Researcher: The target is an excisionase-family DNA binding domain protein from Ruminococcus.

Target sequence: MALTKKSYNKMFKNYPDVVSAKDVAEMVGIGLKKAYRLLRTGEIRAFRCGNTFKAAKIEVIEYIYVRQCAQQKGDDPDKK

Starting minibinder: SDEELRERLREALNLKVLLTSIHEARRQARDPSVSPERRAEIRRQIREHTRKFREGVRALGLDEAEGEALLAQ

Modelled complex:
Amino acid sequence: MALTKKSYNKMFKNYPDVVSAKDVAEMVGIGLKKAYRLLRTGEIRAFRCGNTFKAAKIEVIEYIYVRQCAQQKGDDPDKK
Amino acid sequence: SDEELRERLREALNLKVLLTSIHEARRQARDPSVSPERRAEIRRQIREHTRKFREGVRALGLDEAEGEALLAQ
Repeated sequence: MALTKKSYNKMFKNYPDVVSAKDVAEMVGIGLKKAYRLLRTGEIRAFRCGNTFKAAKIEVIEYIYVRQCAQQKGDDPDKK
Repeated sequence: SDEELRERLREALNLKVLLTSIHEARRQARDPSVSPERRAEIRRQIREHTRKFREGVRALGLDEAEGEALLAQ
């Protein structure tokens, strides 16, 4: 069952507007190494800050929502 | 429209990310223990993020003088 973007906003209300890779890992429910990969590759829009990344919380929520919707519809190329 | 408002908010939040990244990178570049090579890379990041910040300020129709003041902090 797909949550709405509004529901995700409520779920993550306690995260700051600018999030770190650690925050991304927690929000997406993945390991830190995979979170860095998403940020490095641009799958989540981010900006490098030295050896770390910064991203807008809204971009992380968009990623979660789009990926969830793709999985629910079976539109993910890797699933078909 | 509501979709246009949401997109403007999204871009404004990314400007906040850019500004935060610029200020943190400046602090890192002032660390005397950072190698010359590392400092050069940090300065390159600052230059690129500053360009993107200025582009975003203009694209959103925001006050450019205020944008420059925020960069100077």

Modeller: All the structures and effects on binding here come from computation, not measurement.

Researcher: The first trial makes the change R10H in the binder's first helix. How does it do?

Modeller: It ranks worse than the starting design, which remains the template, our best so far. R10 lies against the target's I58 and E59 and forms a salt bridge with E59. The variant has no reliable pose, but histidine is shorter and mostly uncharged, so it probably cannot keep that bridge.

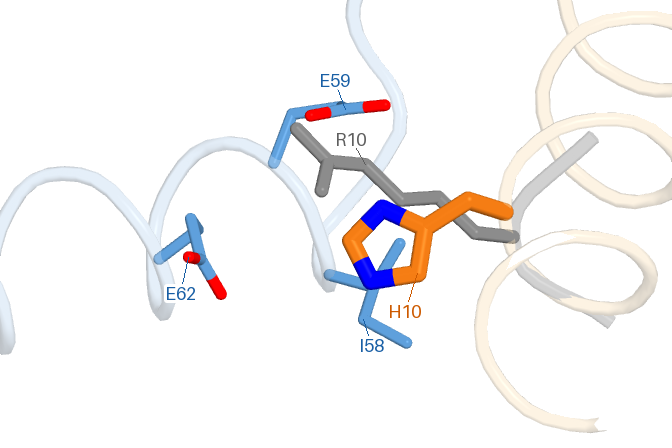
R10H near the target's I58, E59 and E62, with the old side chain gray, the new one orange and target residues blue. Each close-up shows one of several predicted models, with close polar atoms joined by dashes; the discussion ignores those that don't recur across predictions.

Researcher: What about R10Q?

Modeller: Predicted affinity falls sharply, and the binder's placement is again uncertain. Glutamine can form hydrogen bonds, but it offers the target's E59 no positive charge, which may be what both replacements lack.

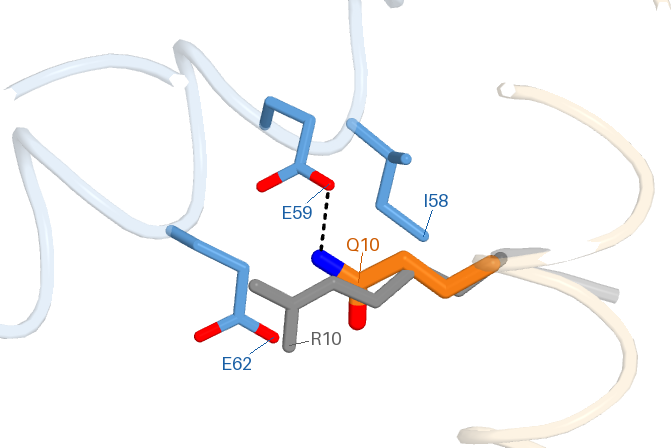
R10Q with the target's I58, E59 and E62.

Researcher: Further along that helix, what does V17W do?

Modeller: It is predicted to be very harmful. The binder's V17 nestles among the target's V18, F47, K54, A55 and A56. No dependable pose emerges with tryptophan, whose large rings probably overfill a space that suits valine.

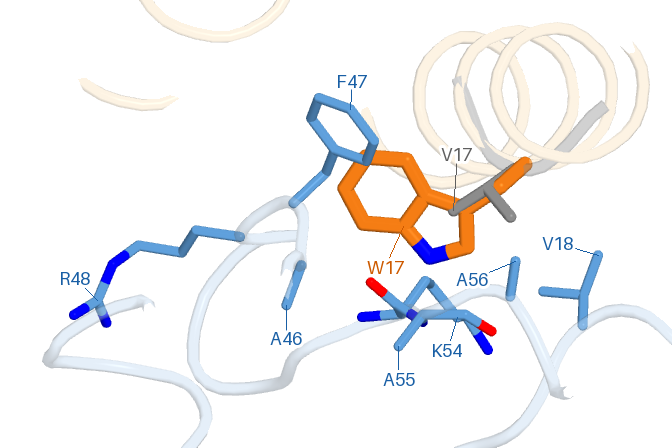
V17W laid onto the template's pose, with target residues including V18, F47, K54 and A56.

Researcher: And K16A, next door?

Modeller: The predicted effect is negative. The binder's K16 forms a salt bridge with the target's D17 and rests against V18, both in a loop. The variant's pose is unresolved, but alanine has neither the charge nor, presumably, the reach for those contacts.

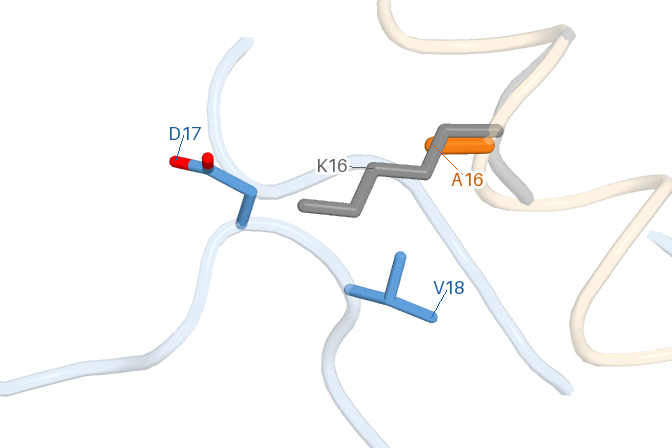
K16A beside the target's D17 and V18.

Researcher: How does L18Y compare with the template?

Modeller: It ranks far worse. The binder's L18 makes a hydrophobic contact with F47, on a target strand. Tyrosine may be too bulky or too polar there, though without a trustworthy pose that is only an inference.

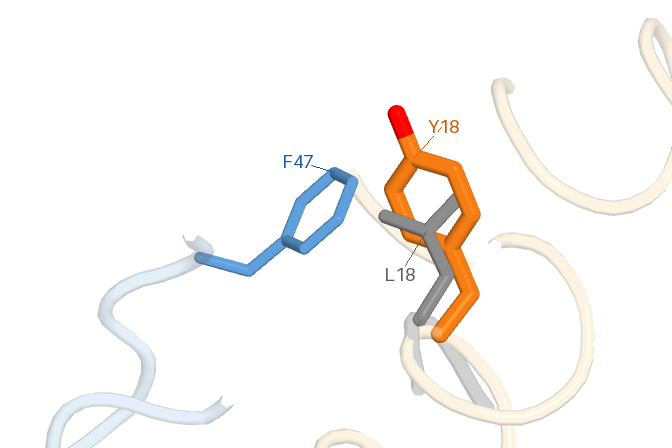
L18Y next to the target's F47.

Researcher: What happens with Q45L, in the binder's second helix?

Modeller: Predicted affinity is much lower. Q45 leans on the target's R48 and hydrogen-bonds to the backbone of G50. The variant cannot be placed with confidence, but leucine's side chain forms no hydrogen bonds, so it could leave that backbone group without a partner.

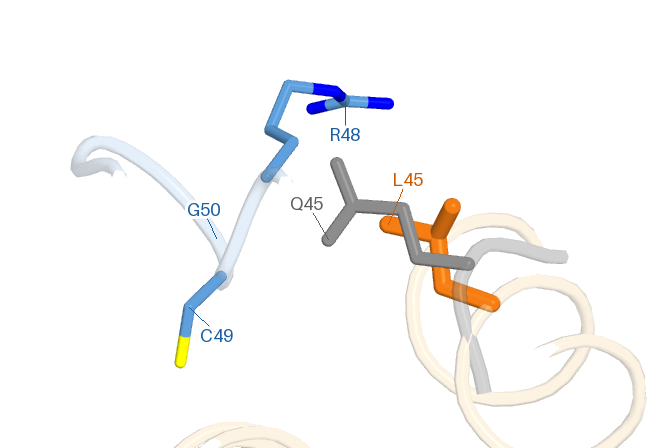
Q45L with the target's R48, C49 and G50.

Researcher: And H49E, one turn along?

Modeller: The predicted effect is strongly negative. The binder's H49 touches the target's F47 and hydrogen-bonds to the backbone of R48. The new contacts are uncertain, but a charged carboxylate may be a poor match for an aromatic ring and a strand's backbone.

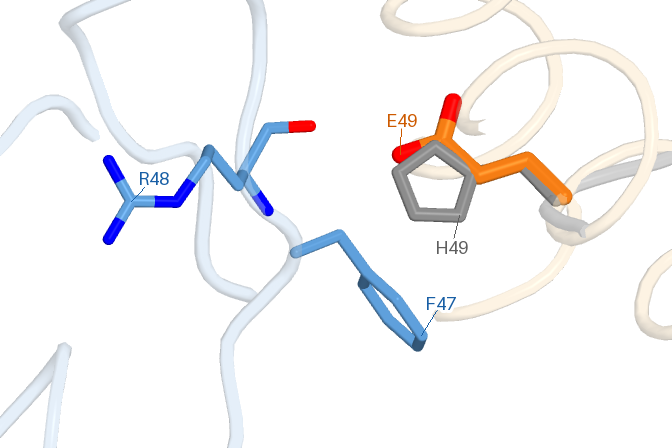
H49E laid onto the template's pose, by the target's F47 and R48.

Researcher: Back on the first helix, how does E24R fare?

Modeller: Predicted affinity drops steeply, with no clear binding pose. The binder's E24 sits against the target's C49 and forms a salt bridge with K54. Arginine reverses the charge near that lysine, so attraction plausibly gives way to repulsion.

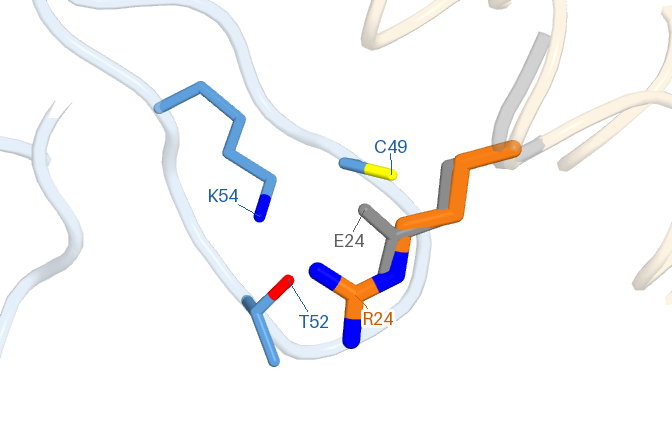
E24R laid onto the template's pose, near the target's C49, T52 and K54.

Researcher: What does E11Y do?

Modeller: It is predicted to be harmful. The binder's E11 forms a salt bridge with R45, in a target loop. Tyrosine is neutral and cannot replace that charge pairing, though the variant's pose is too uncertain to show what it does instead.

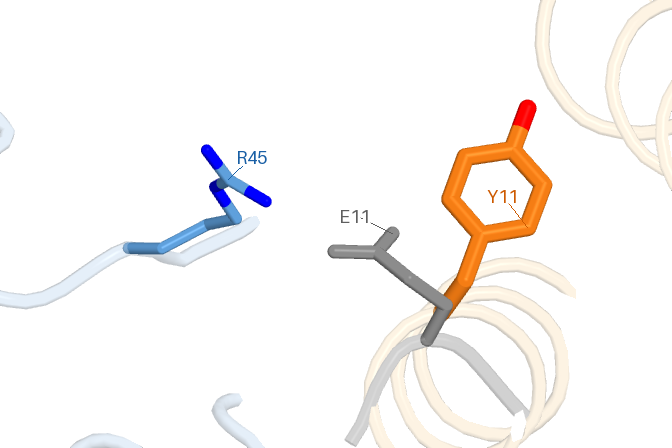
E11Y beside the target's R45.

Researcher: And E11N?

Modeller: That ranks far worse than the template, also without a settled pose. Both changes remove the negative charge facing the target's R45, which suggests that the charge matters. The contacts don't explain why asparagine costs more.

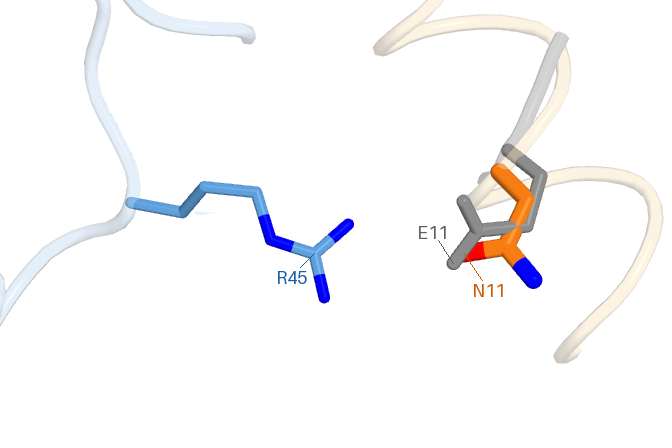
E11N beside the target's R45.

Researcher: What comes of A25S, in the same helix?

Modeller: Predicted affinity is about unchanged, so the template stays. Alanine and serine alike only graze the target's C49. Elsewhere, the binder's T20 and E24 gain contact with the target's K54, while its Q45 loses contact with R48. This position seems peripheral enough to accept a hydroxyl.

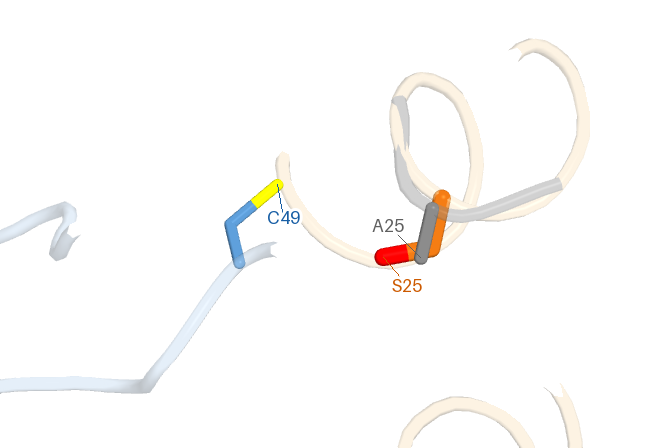
A25S near the target's C49.

Researcher: How about R10N?

Modeller: It is predicted to be very harmful, and the pose is unreliable. Like histidine and glutamine, asparagine lacks arginine's length and full positive charge. Together, these variants suggest that the position needs to reach the target's I58 and pair with E59.

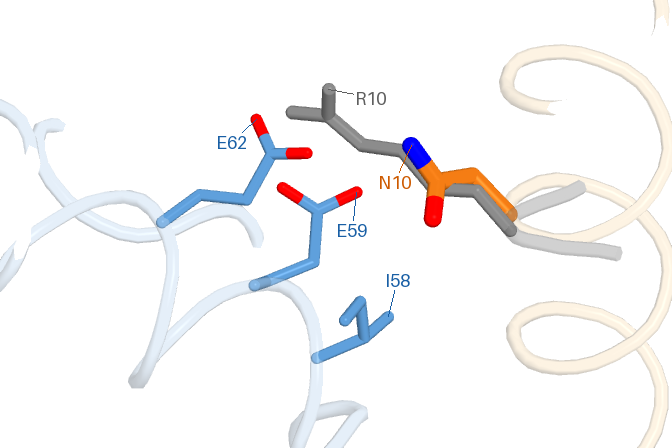
R10N with the target's I58, E59 and E62.

Researcher: What is the effect of S21A, in the first helix?

Modeller: Predicted affinity rises greatly, and this becomes the template. The binder's S21 lay against the target's C49, whereas alanine just brushes F47, C49 and K54. The salt bridge from the binder's E24 to K54 is lost, so the contacts alone don't explain the gain. Perhaps a hydroxyl is costly to bury against this largely nonpolar patch, and alanine also favors a helix more than serine does.

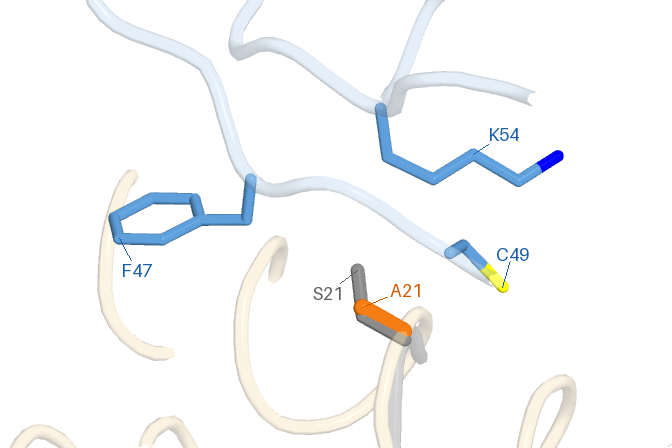
S21A among the target's F47, C49 and K54.

Researcher: On that template, what does L13A do?

Modeller: It is predicted to be helpful and is carried forward with S21A. The binder's L13 pressed against the target's D17 and I58, while alanine only skims A56 and I58. Meanwhile, the binder's R10 gains a salt bridge with the target's E62, and its E24 comes to rest against K54. Removing bulk may let the helix settle more favorably.

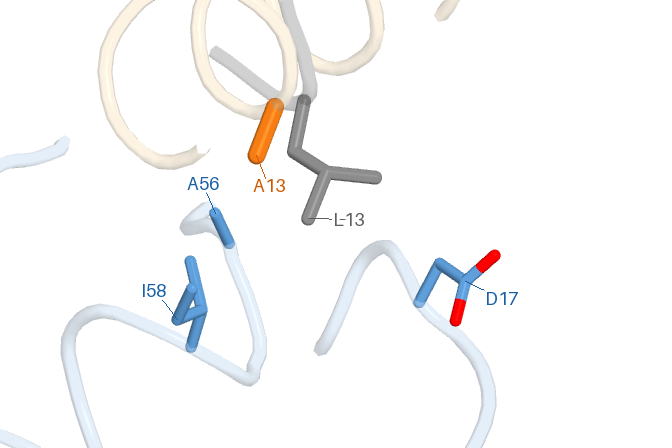
L13A with the target's D17, A56 and I58.

Researcher: And E24Q?

Modeller: Predicted affinity is far lower, so the template keeps E24. Glutamate lies against the target's C49 and K54. Glutamine keeps the C49 contact and hydrogen-bonds to K54, and the binder's R6 gains a salt bridge with the target's E62, so the contacts don't account for the drop. Both this change and E24R remove a negative charge, which may matter near K54 even without a direct salt bridge.

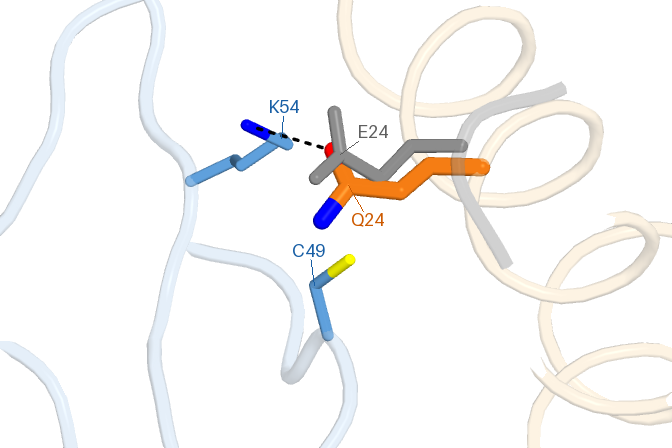
E24Q next to the target's C49 and K54.

Researcher: How does H49N do, in the second helix?

Modeller: It ranks better and joins the template. Asparagine gives up histidine's contact with the target's F47 but keeps the hydrogen bond to the backbone of R48. Elsewhere, the binder's R6 meets the target's K5, and its R38 gains a hydrogen bond to N51. Set beside H49E, this suggests that the site prefers a compact, neutral side chain able to donate a hydrogen bond.

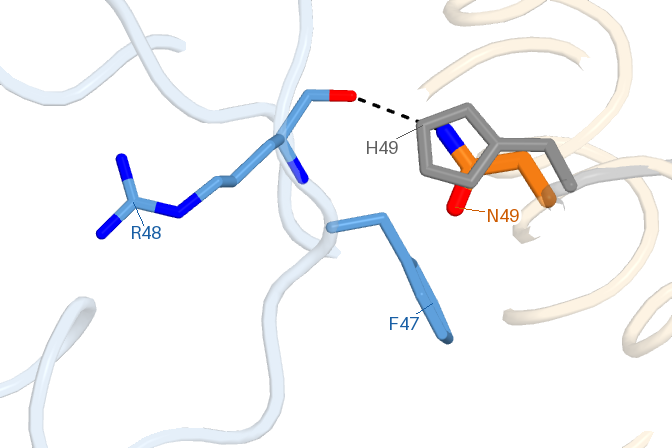
H49N by the target's F47 and R48.

Researcher: What about T20E, in the first helix?

Modeller: It is predicted to be harmless but no real improvement, so the template keeps T20. Threonine and glutamate both rest against the target's V18, and the added charge finds no salt bridge, which may be why little changes.

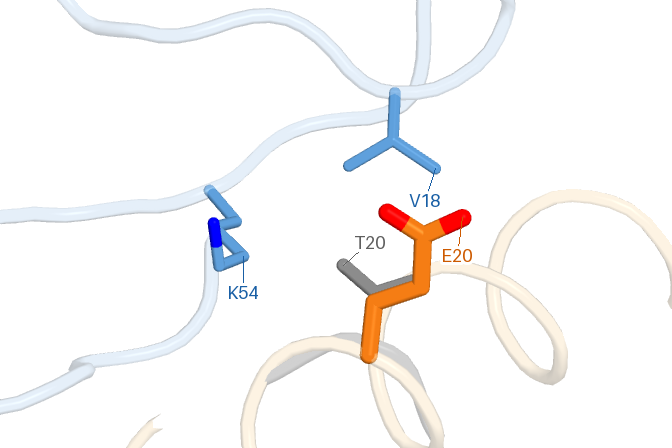
T20E near the target's V18 and K54.

Researcher: Which design is best overall?

Modeller: The one carrying S21A, L13A and H49N. It ranks far better than the start, and its interface is predicted with confidence.

Final sequence: SDEELRERLREAANLKVLLTAIHEARRQARDPSVSPERRAEIRRQIRENTRKFREGVRALGLDEAEGEALLAQ

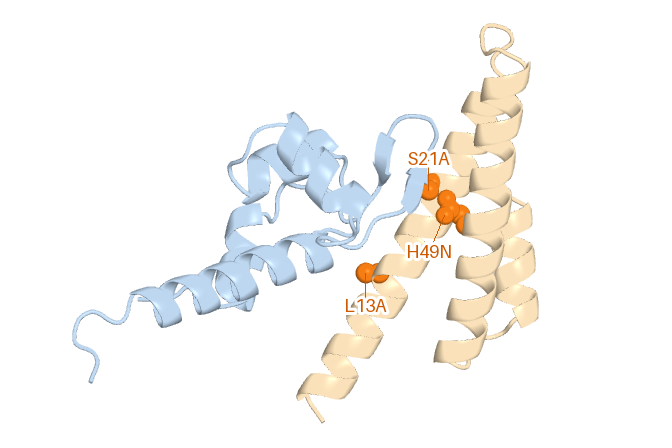
The final complex, with the target pale blue, the binder pale orange and the side chains that differ from the start as orange spheres.

Researcher: So what does this target want from a binder?

Modeller: The predictions favor a snug hydrophobic center, with the binder's V17 among the target's V18, F47, A55 and A56, and its L18 against F47. Nearby, they favor small alanines at binder positions 13 and 21.

Around that center, they favor complementary charges: the binder's R10 for the target's E59 and E62, E11 for R45, K16 for D17, and E24 near K54. On the second helix, neutral amides at binder positions 45 and 49 suit the backbone of the target's G50 and R48. The binder's N14 and R38 also hydrogen-bond to the target's E59 and N51, though neither is varied here, and binder positions 20 and 25 tolerate the changes tried.

The predictions argue against large aromatics at binder positions 17 and 18, against removing or reversing those complementary charges, and against leucine at 45 or glutamate at 49, where the binder meets the target's backbone.